User: A leucine stands out in a hydrophobic patch, edged by lysines and arginines, on my target, an MPN domain-containing protein from Treponema.

Target sequence: MMMKEKPIDIRSLVLKNGLSYPDDRELIMLILGTGTRQMPVEVMSDKILKTILHSNPDEWVEKMCQIDGVGSSRALAVAAALELGRRHNRNPQAVVNKPIDVIPFIKHYAMQPSEHFVCITVNGGREIINIQVICVGAGNMAIIKPADIFSQPIKDRASGIILCHNHPGGHAEPSDQDIQTTNRLAKASQVLGLALLDHLIVTKNGYFSFLEHSMLPTGQE

Starting minibinder: GFKKYYYKSDDDEDDEEKKEYEEKLYEKYEEFIEQYEELEKIAEKIIKEIKDPKGKDEDEEEKLEDIEFLIEVFEELLEFILKEIEELEKKQ

Computed backbone of the complex, before any changes:
């Protein structure tokens, strides 16, 4: 253990700011505690997160065990935590009927120093199926590849999507680029038979909903 | 995958789910090919209108850009679907 590794421990941040503060990778780091000599916990957690995001729950344990340094003990710890979360999630936060319902799932991005563009898939009952970060970095949404957004809804057999991103600077209003890209993605989703339910921008100070401002091209629900 | 932790079962639950997914993929492929071909026809019409001096219009150029984006969407999704079908058939 080195005094120079990190000035602030993730456990200390959680104790100070609550469990909503860490991102998903950091939550996995908390579950695991440590990595191995060959694989630091940060790298191990990133690989585990990618496995969870790109596979079905019945595949999680087996696929996690394929990661170097992740044996049955670590894989089962993560899988059990997720299963406990699934069993005890009884609130309507998993069902999204209006823009504010989405905020608990994405508000932690508002604290990030860079933009995260996120796609949420939902079923016909508006239950969340998946939450996927599509890209991270300086907000050029024009670089987003169509398959990165629309392939997951096919895999999820989703009926709709919700697009989300954060503005680190605190202004929730969309840029011209945000508007142009949203319009293109709405047209694509319409042609694909996929409902674009909303595009949300979150900041430390609040959120902006394209739906609430009548800025979705078709208003499909 | 996850089957390694189950009984070797004749229930075929994974096989039925794979079959439903594969059938959905073939359905989407057929649908997307039809949409892709229609978009290419629309793009050809718009290109002809842009070349007409009377048809010079910023709205027509914007429409073409939108159509080209949609064509790209379908090209990438068609490739994705074919790869998914190939992967499912290898696991049989």
């Amino acid at each position: 253990m080195m005094m120079k590794e990190k000035p602030i421990d993730i456990r200390s941040l959680v104790l100070k700011n609550g469990l909503s503060y860490p991102d998903d990778r950091e939550l996995i780091m908390l579950i695991l505690g440590t990595g191995t000599r060959q694989m630091p916990v940060e790298v191990m957690s990133d690989k585990i997160l990618k496995t969870i995001l790109h596979s079905n729950p019945d595949e999680w344990v087996e696929k996690m065990c394929q990661i170097d340094g992740v044996g049955s003990s670590r894989a089962l710890a993560v899988a059990a935590a997720l299963e406990l979360g699934r069993r005890h999630n009884r609130n309507p936060q998993a069902v999204v009927n209006k823009p504010i319902d989405v905020i608990p799932f994405i508000k932690h991005y508002a604290m990030q120093p860079s933009e995260h563009f996120v796609c949420i898939t939902v079923n016909g009952g508006r239950e969340i199926i998946n939450i996927q970060v599509i890209c991270v970095g300086a907000g050029n949404m024009a670089i987003i590849k169509p398959a990165d957004i629309f392939s997951q809804p096919i895999k999820d057999r989703a009926s709709g999507i919700i697009l989300c991103h954060n503005h680190p600077g605190g202004h929730a209003e969309p840029s011209d680029q945000d508007i142009q890209t949203t319009n293109r993605l709405a047209k694509a989703s319409q042609v694909l038979g996929l409902a674009l339910l909303d595009h949300l921008i979150v900041t430390k100070n609040g959120y902006f909903s394209f739906l609430e401002h009548s800025m979705l091209p078709t208003g499909q629900e | 995958g996850f089957k390694k932790y189950y009984y070797k079962s004749d229930d075929d639950e994974d096989d039925e789910e794979k079959k439903e997914y594969e059938e959905k993929l073939y359905e989407k492929y057929e649908e997307f090919i039809e949409q892709y071909e229609e978009l290419e026809k629309i793009a050809e019409k718009i290109i002809k209108e842009i070349k007409d001096p009377k048809g010079k219009d910023e709205d027509e150029e914007e429409k073409l850009e939108d159509i080209e984006f949609l064509i790209e969407v379908f090209e990438e999704l068609l490739e994705f679907i074919l790869k998914e079908i190939e992967e499912l058939e290898k696991k049989q």

How do they meet?

Advisor: That leucine, target L192, touches binder F32 on helix 2 and binder F74 and L77 on helix 3. All structures and binding outcomes here come from computation, not measurement.

User: The first candidate has Y5K and E72V. Binder Y5, on helix 1, has no lasting target contact, and E72, on helix 3, grazes target P146. Does recognition improve?

Advisor: No, predicted recognition is about the same. Neither replacement engages the target, so both positions seem peripheral. The start remains the incumbent.

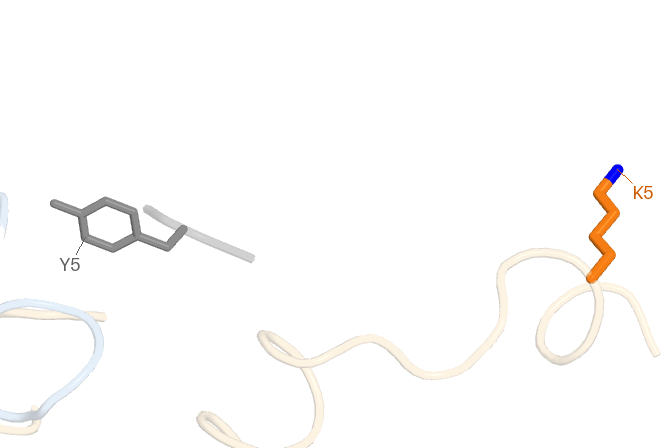
Y5K, with the old binder overlaid on the new pose, the old side chain gray and the new orange; target residues, blue elsewhere, are too distant to draw. In every panel, a dashed line is a polar contact in that particular model; the text goes by what most predictions agree on, which may be fewer bonds.

User: Binder Y21, on helix 2, rests against target K155, which binder E84 brushes from helix 3. Would Y21L with E84K bind better or worse?

Advisor: Far worse, by prediction. L21 only skims target R157, and K84 has no steady partner. Lost aromatic packing and a positive charge near target K155 may both contribute.

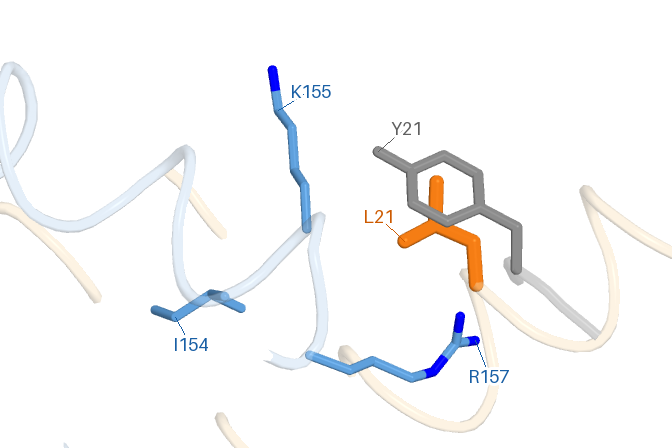
Y21L beside target I154, K155 and R157.

User: Binder F69, on helix 3, contacts target P146 and R184. Does F69Y cost us anything?

Advisor: No, modelled binding holds, and the incumbent stays. The pose shifts, with Y69 leaving target P146 but keeping R184, so either ring seems to serve.

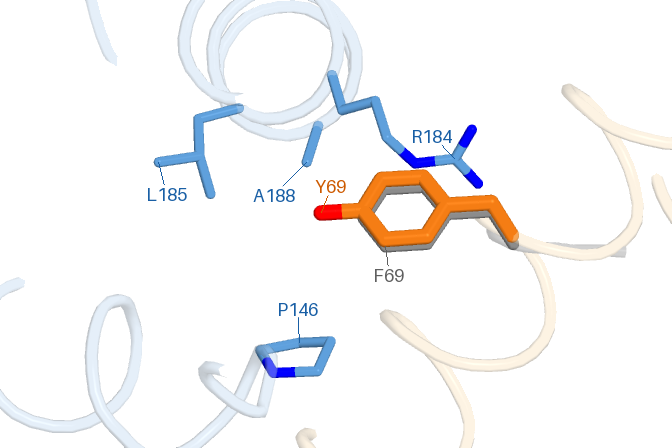
F69Y, with the old binder overlaid on the new pose, near target P146, R184, L185 and A188.

User: Binder E76, on helix 3, touches target A147 and hydrogen-bonds to its backbone. Should I worry about E76K?

Advisor: Yes, binding is predicted to worsen. K76 still touches target A147, but the hydrogen bond disappears and the pose moves. Lysine cannot accept a hydrogen bond as glutamate can, which probably matters here.

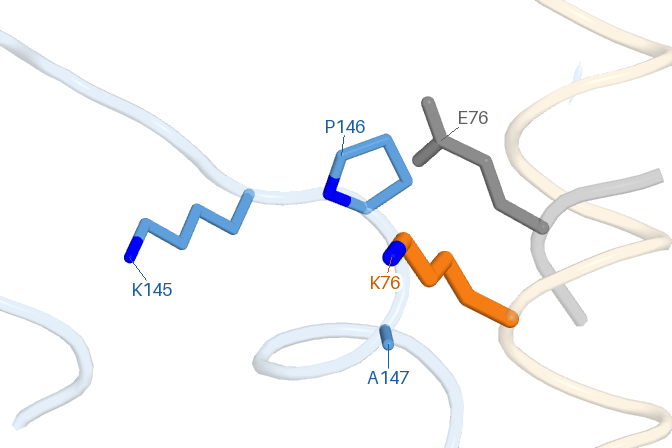
E76K beside target K145, P146 and A147.

User: Does Y21L alone, replacing the ring against target K155, improve recognition?

Advisor: No, predicted recognition worsens. L21 leaves target K155 and hardly reaches R157, suggesting that tyrosine's broad face better supports the lysine's long chain. The earlier pair fares worse still, implying that E84K adds harm there.

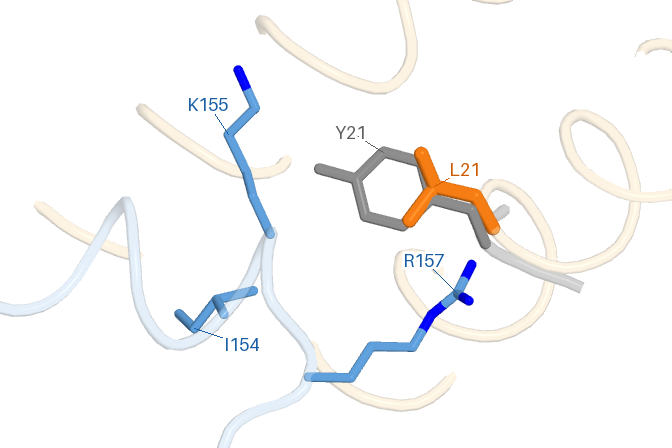
Y21L with target I154, K155 and R157.

User: On binder helix 2, K24 has no steady partner, while F32 meets target I154 and L192. Would K24Y with F32Y bind better or worse?

Advisor: Better, in the prediction, so this becomes the incumbent. Y24 lies against target I154 and R157. Y32 leaves target I154 but keeps L192 and hydrogen-bonds to its backbone. The added ring and the added hydroxyl could each help, but neither swap is tested alone.

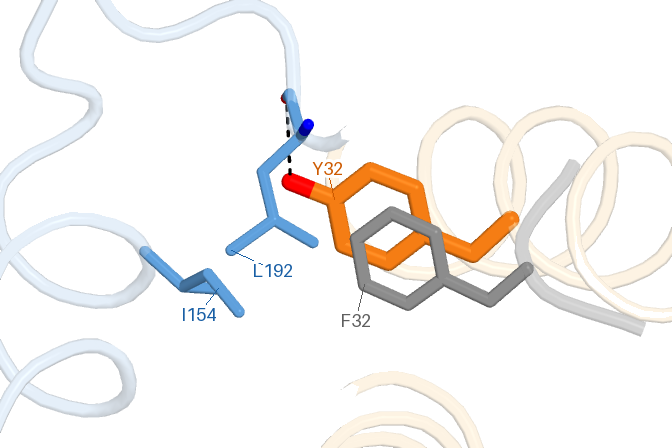
F32Y beside target I154 and L192.

User: On this incumbent's helix 3, E65 grazes target R184, and F69 covers target R184 and A188. Does E65Q with F69Q cost us anything?

Advisor: Yes, modelled binding weakens. Q65 has no lasting contact, and Q69 only brushes target R184. Losing the ring is a plausible cause, as is losing a negative charge near that arginine.

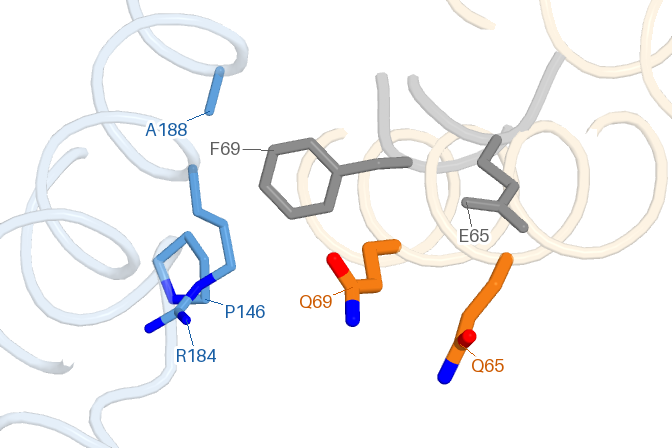
F69Q and E65Q near target P146, R184 and A188.

User: Binder L70, on helix 3, touches target K187, A188 and V191, and binder E84 now forms a salt bridge with target K155. Should L70A with E84Q worry me?

Advisor: Yes, weaker binding is expected. A70 retains only target V191, and Q84 scarcely meets target K155. Hydrophobic packing and a charge pair go together, so either loss could be responsible.

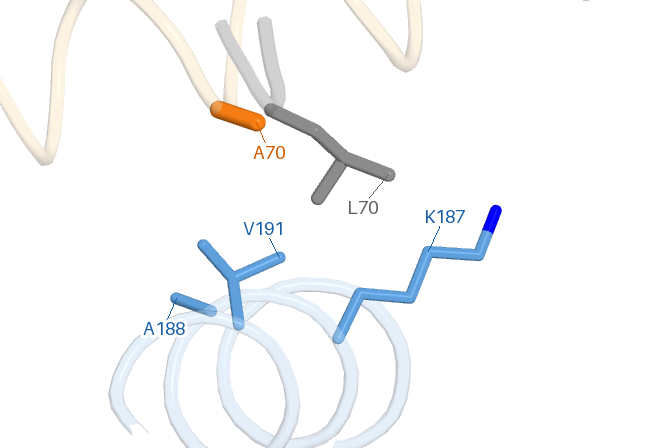
L70A beside target K187, A188 and V191.

User: Binder E37, on helix 2, has no stable target contact, while E76 touches target P146 and bonds to the A147 backbone. Do E37L and E76Q improve recognition?

Advisor: No, predicted recognition is essentially unaffected, and neither is kept. L37 stays out of contact, while Q76 touches both target residues and preserves the hydrogen bond. Given the lysine result, accepting that bond seems more important than carrying a negative charge.

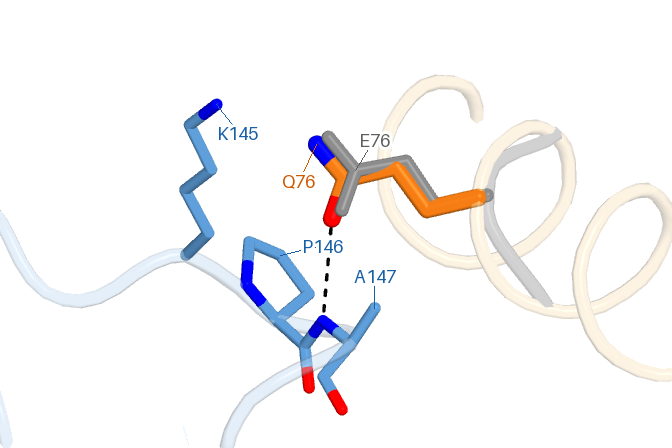
E76Q beside target K145, P146 and A147.

User: Binder L77 sits against target F150, I154 and L192. Would L77M bind better or worse?

Advisor: It is predicted to bind better, and joins K24Y and F32Y in the incumbent. M77 keeps target F150 and L192 and trades I154 for A147, while binder Y32 regains target I154. Flexible, unbranched methionine may fit this hydrophobic surface more comfortably, although binder L70 loses target A188 and binder I81 loses target I154.

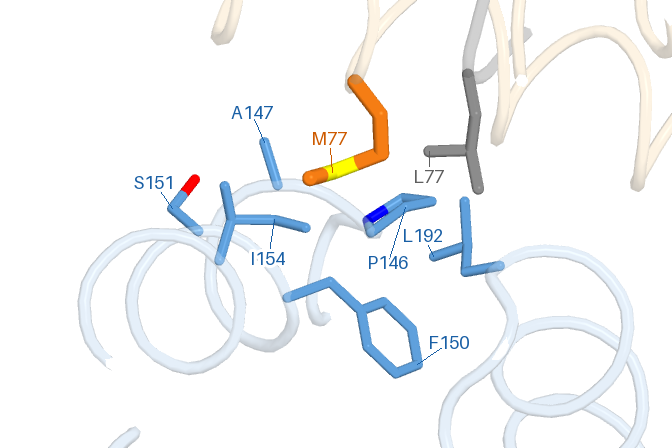
L77M among target P146, A147, F150, S151, I154 and L192.

User: Binder loop residues S9 and D10 have no steady hold on the target. Does S9A with D10N cost anything?

Advisor: No, computed binding holds, and the incumbent stands. Neither new residue engages the target, which likely explains it.

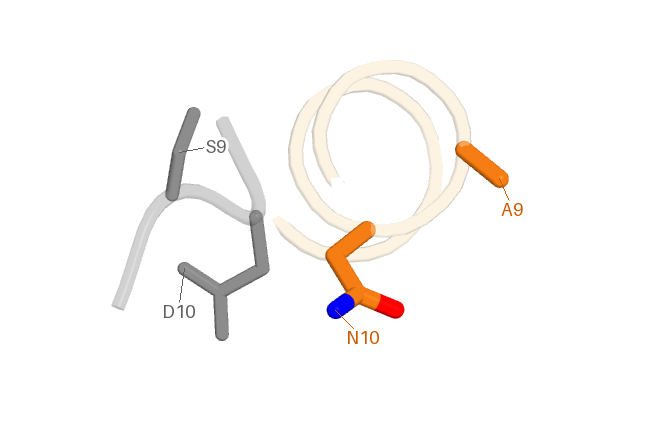
S9A and D10N, with the old binder overlaid on the new pose and no target residue near enough to draw.

User: Should I worry about Y5K alone, where the tyrosine has no lasting target contact?

Advisor: No, it seems to leave predicted binding alone, and is not carried forward. K5 likewise finds no partner.

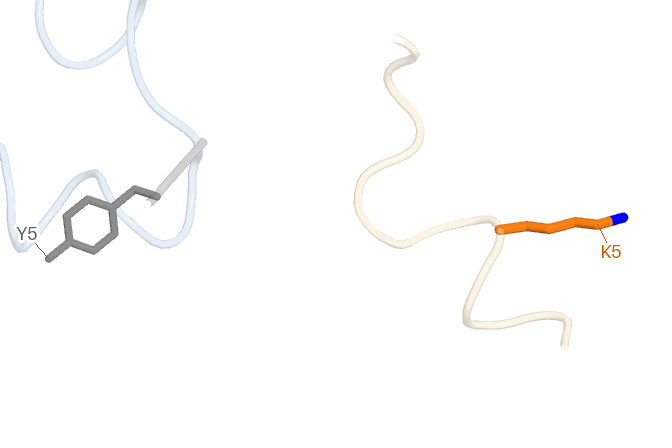
Y5K, with the old binder overlaid on the new pose and the target too distant to draw.

User: Does D10N alone, at that unengaged loop position, improve recognition?

Advisor: No, modelled recognition is much the same, so the incumbent stays. N10 grazes target D58, apparently too lightly to matter.

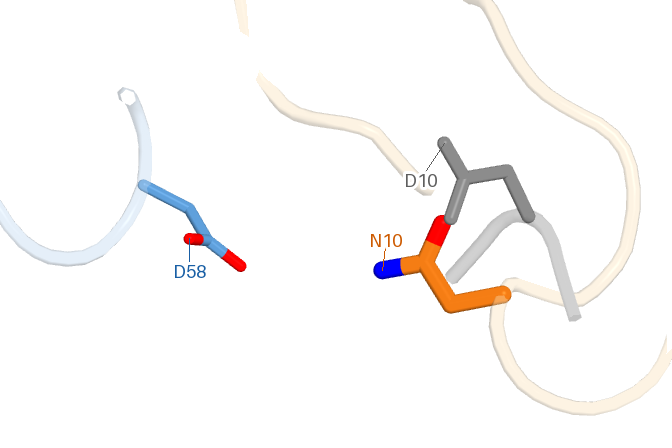
D10N near target D58.

User: Binder V73, on helix 3, nestles against target P146, A188 and L192. Would V73F bind better or worse?

Advisor: Worse than the incumbent, by prediction. F73 additionally reaches target A147, F150 and V191, but binder E76 loses its backbone hydrogen bond and binder F74 loses target L192. The bulky ring probably crowds its neighbors out of position, so touching more of the target need not help.

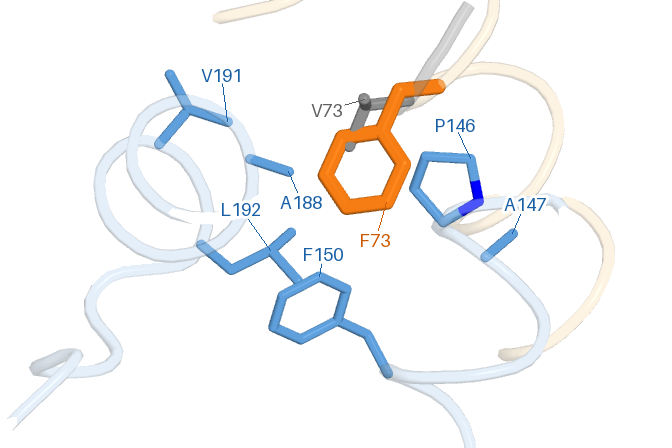
V73F among target P146, A147, F150, A188, V191 and L192.

User: Binder K3, on helix 1, makes no steady target contact. Does K3S cost anything?

Advisor: No cost is predicted, and no gain, so it is not kept. S3 also appears to lie outside the interface.

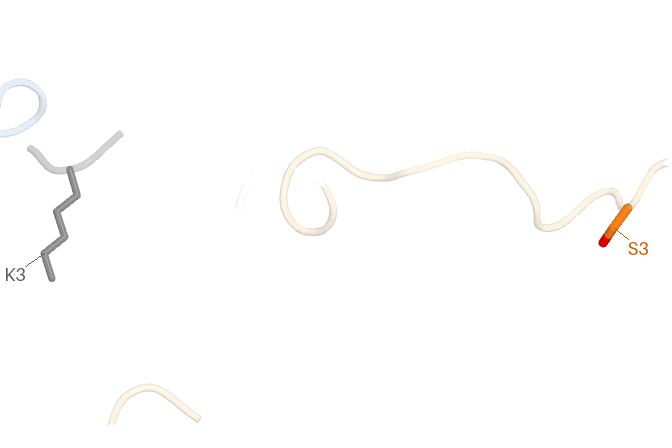
K3S, with the old binder overlaid on the new pose and no target residue in drawing range.

User: Which candidate is best overall?

Advisor: The one carrying K24Y, F32Y and L77M. It is predicted to bind far better than the start, with a confidently modelled interface.

Final sequence: GFKKYYYKSDDDEDDEEKKEYEEYLYEKYEEYIEQYEELEKIAEKIIKEIKDPKGKDEDEEEKLEDIEFLIEVFEEMLEFILKEIEELEKKQ

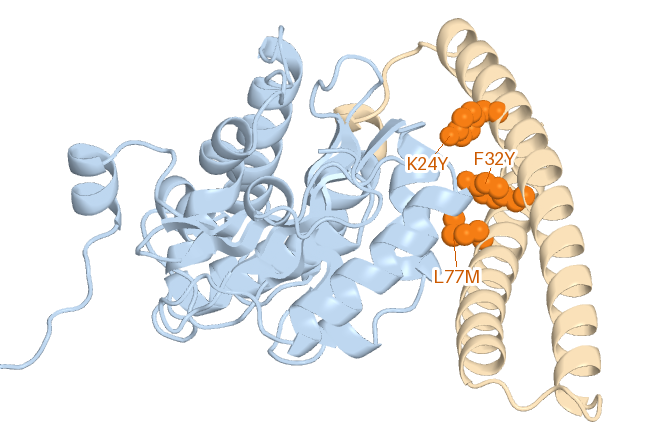
The final complex, with the target pale blue, the binder pale orange and side chains that differ from the start as orange spheres.

User: What does this target want from a binder?

Advisor: The predictions favor a closely fitted hydrophobic face on binder helix 3: methionine at 77 against target F150 and L192, compact valine at 73, and L70 and F74 over target V191. Binder F80 covers target I154 and K155, though, like F74, it is never swapped. Around that center they favor a ring at 69, tyrosine at 21, and tyrosines at 24 and 32 as a pair.

At the rim, binder position 76 appears to need a hydrogen-bond acceptor, glutamate or glutamine, for the target A147 backbone, while acidic binder D66 and E84 pair with target K187 and K155. The predictions argue against lysine at 76 and probably 84, leucine at 21, a bulky ring at 73, and removing packing and acidic side chains together. Swaps at the sampled positions in helix 1 and the loop make little predicted difference.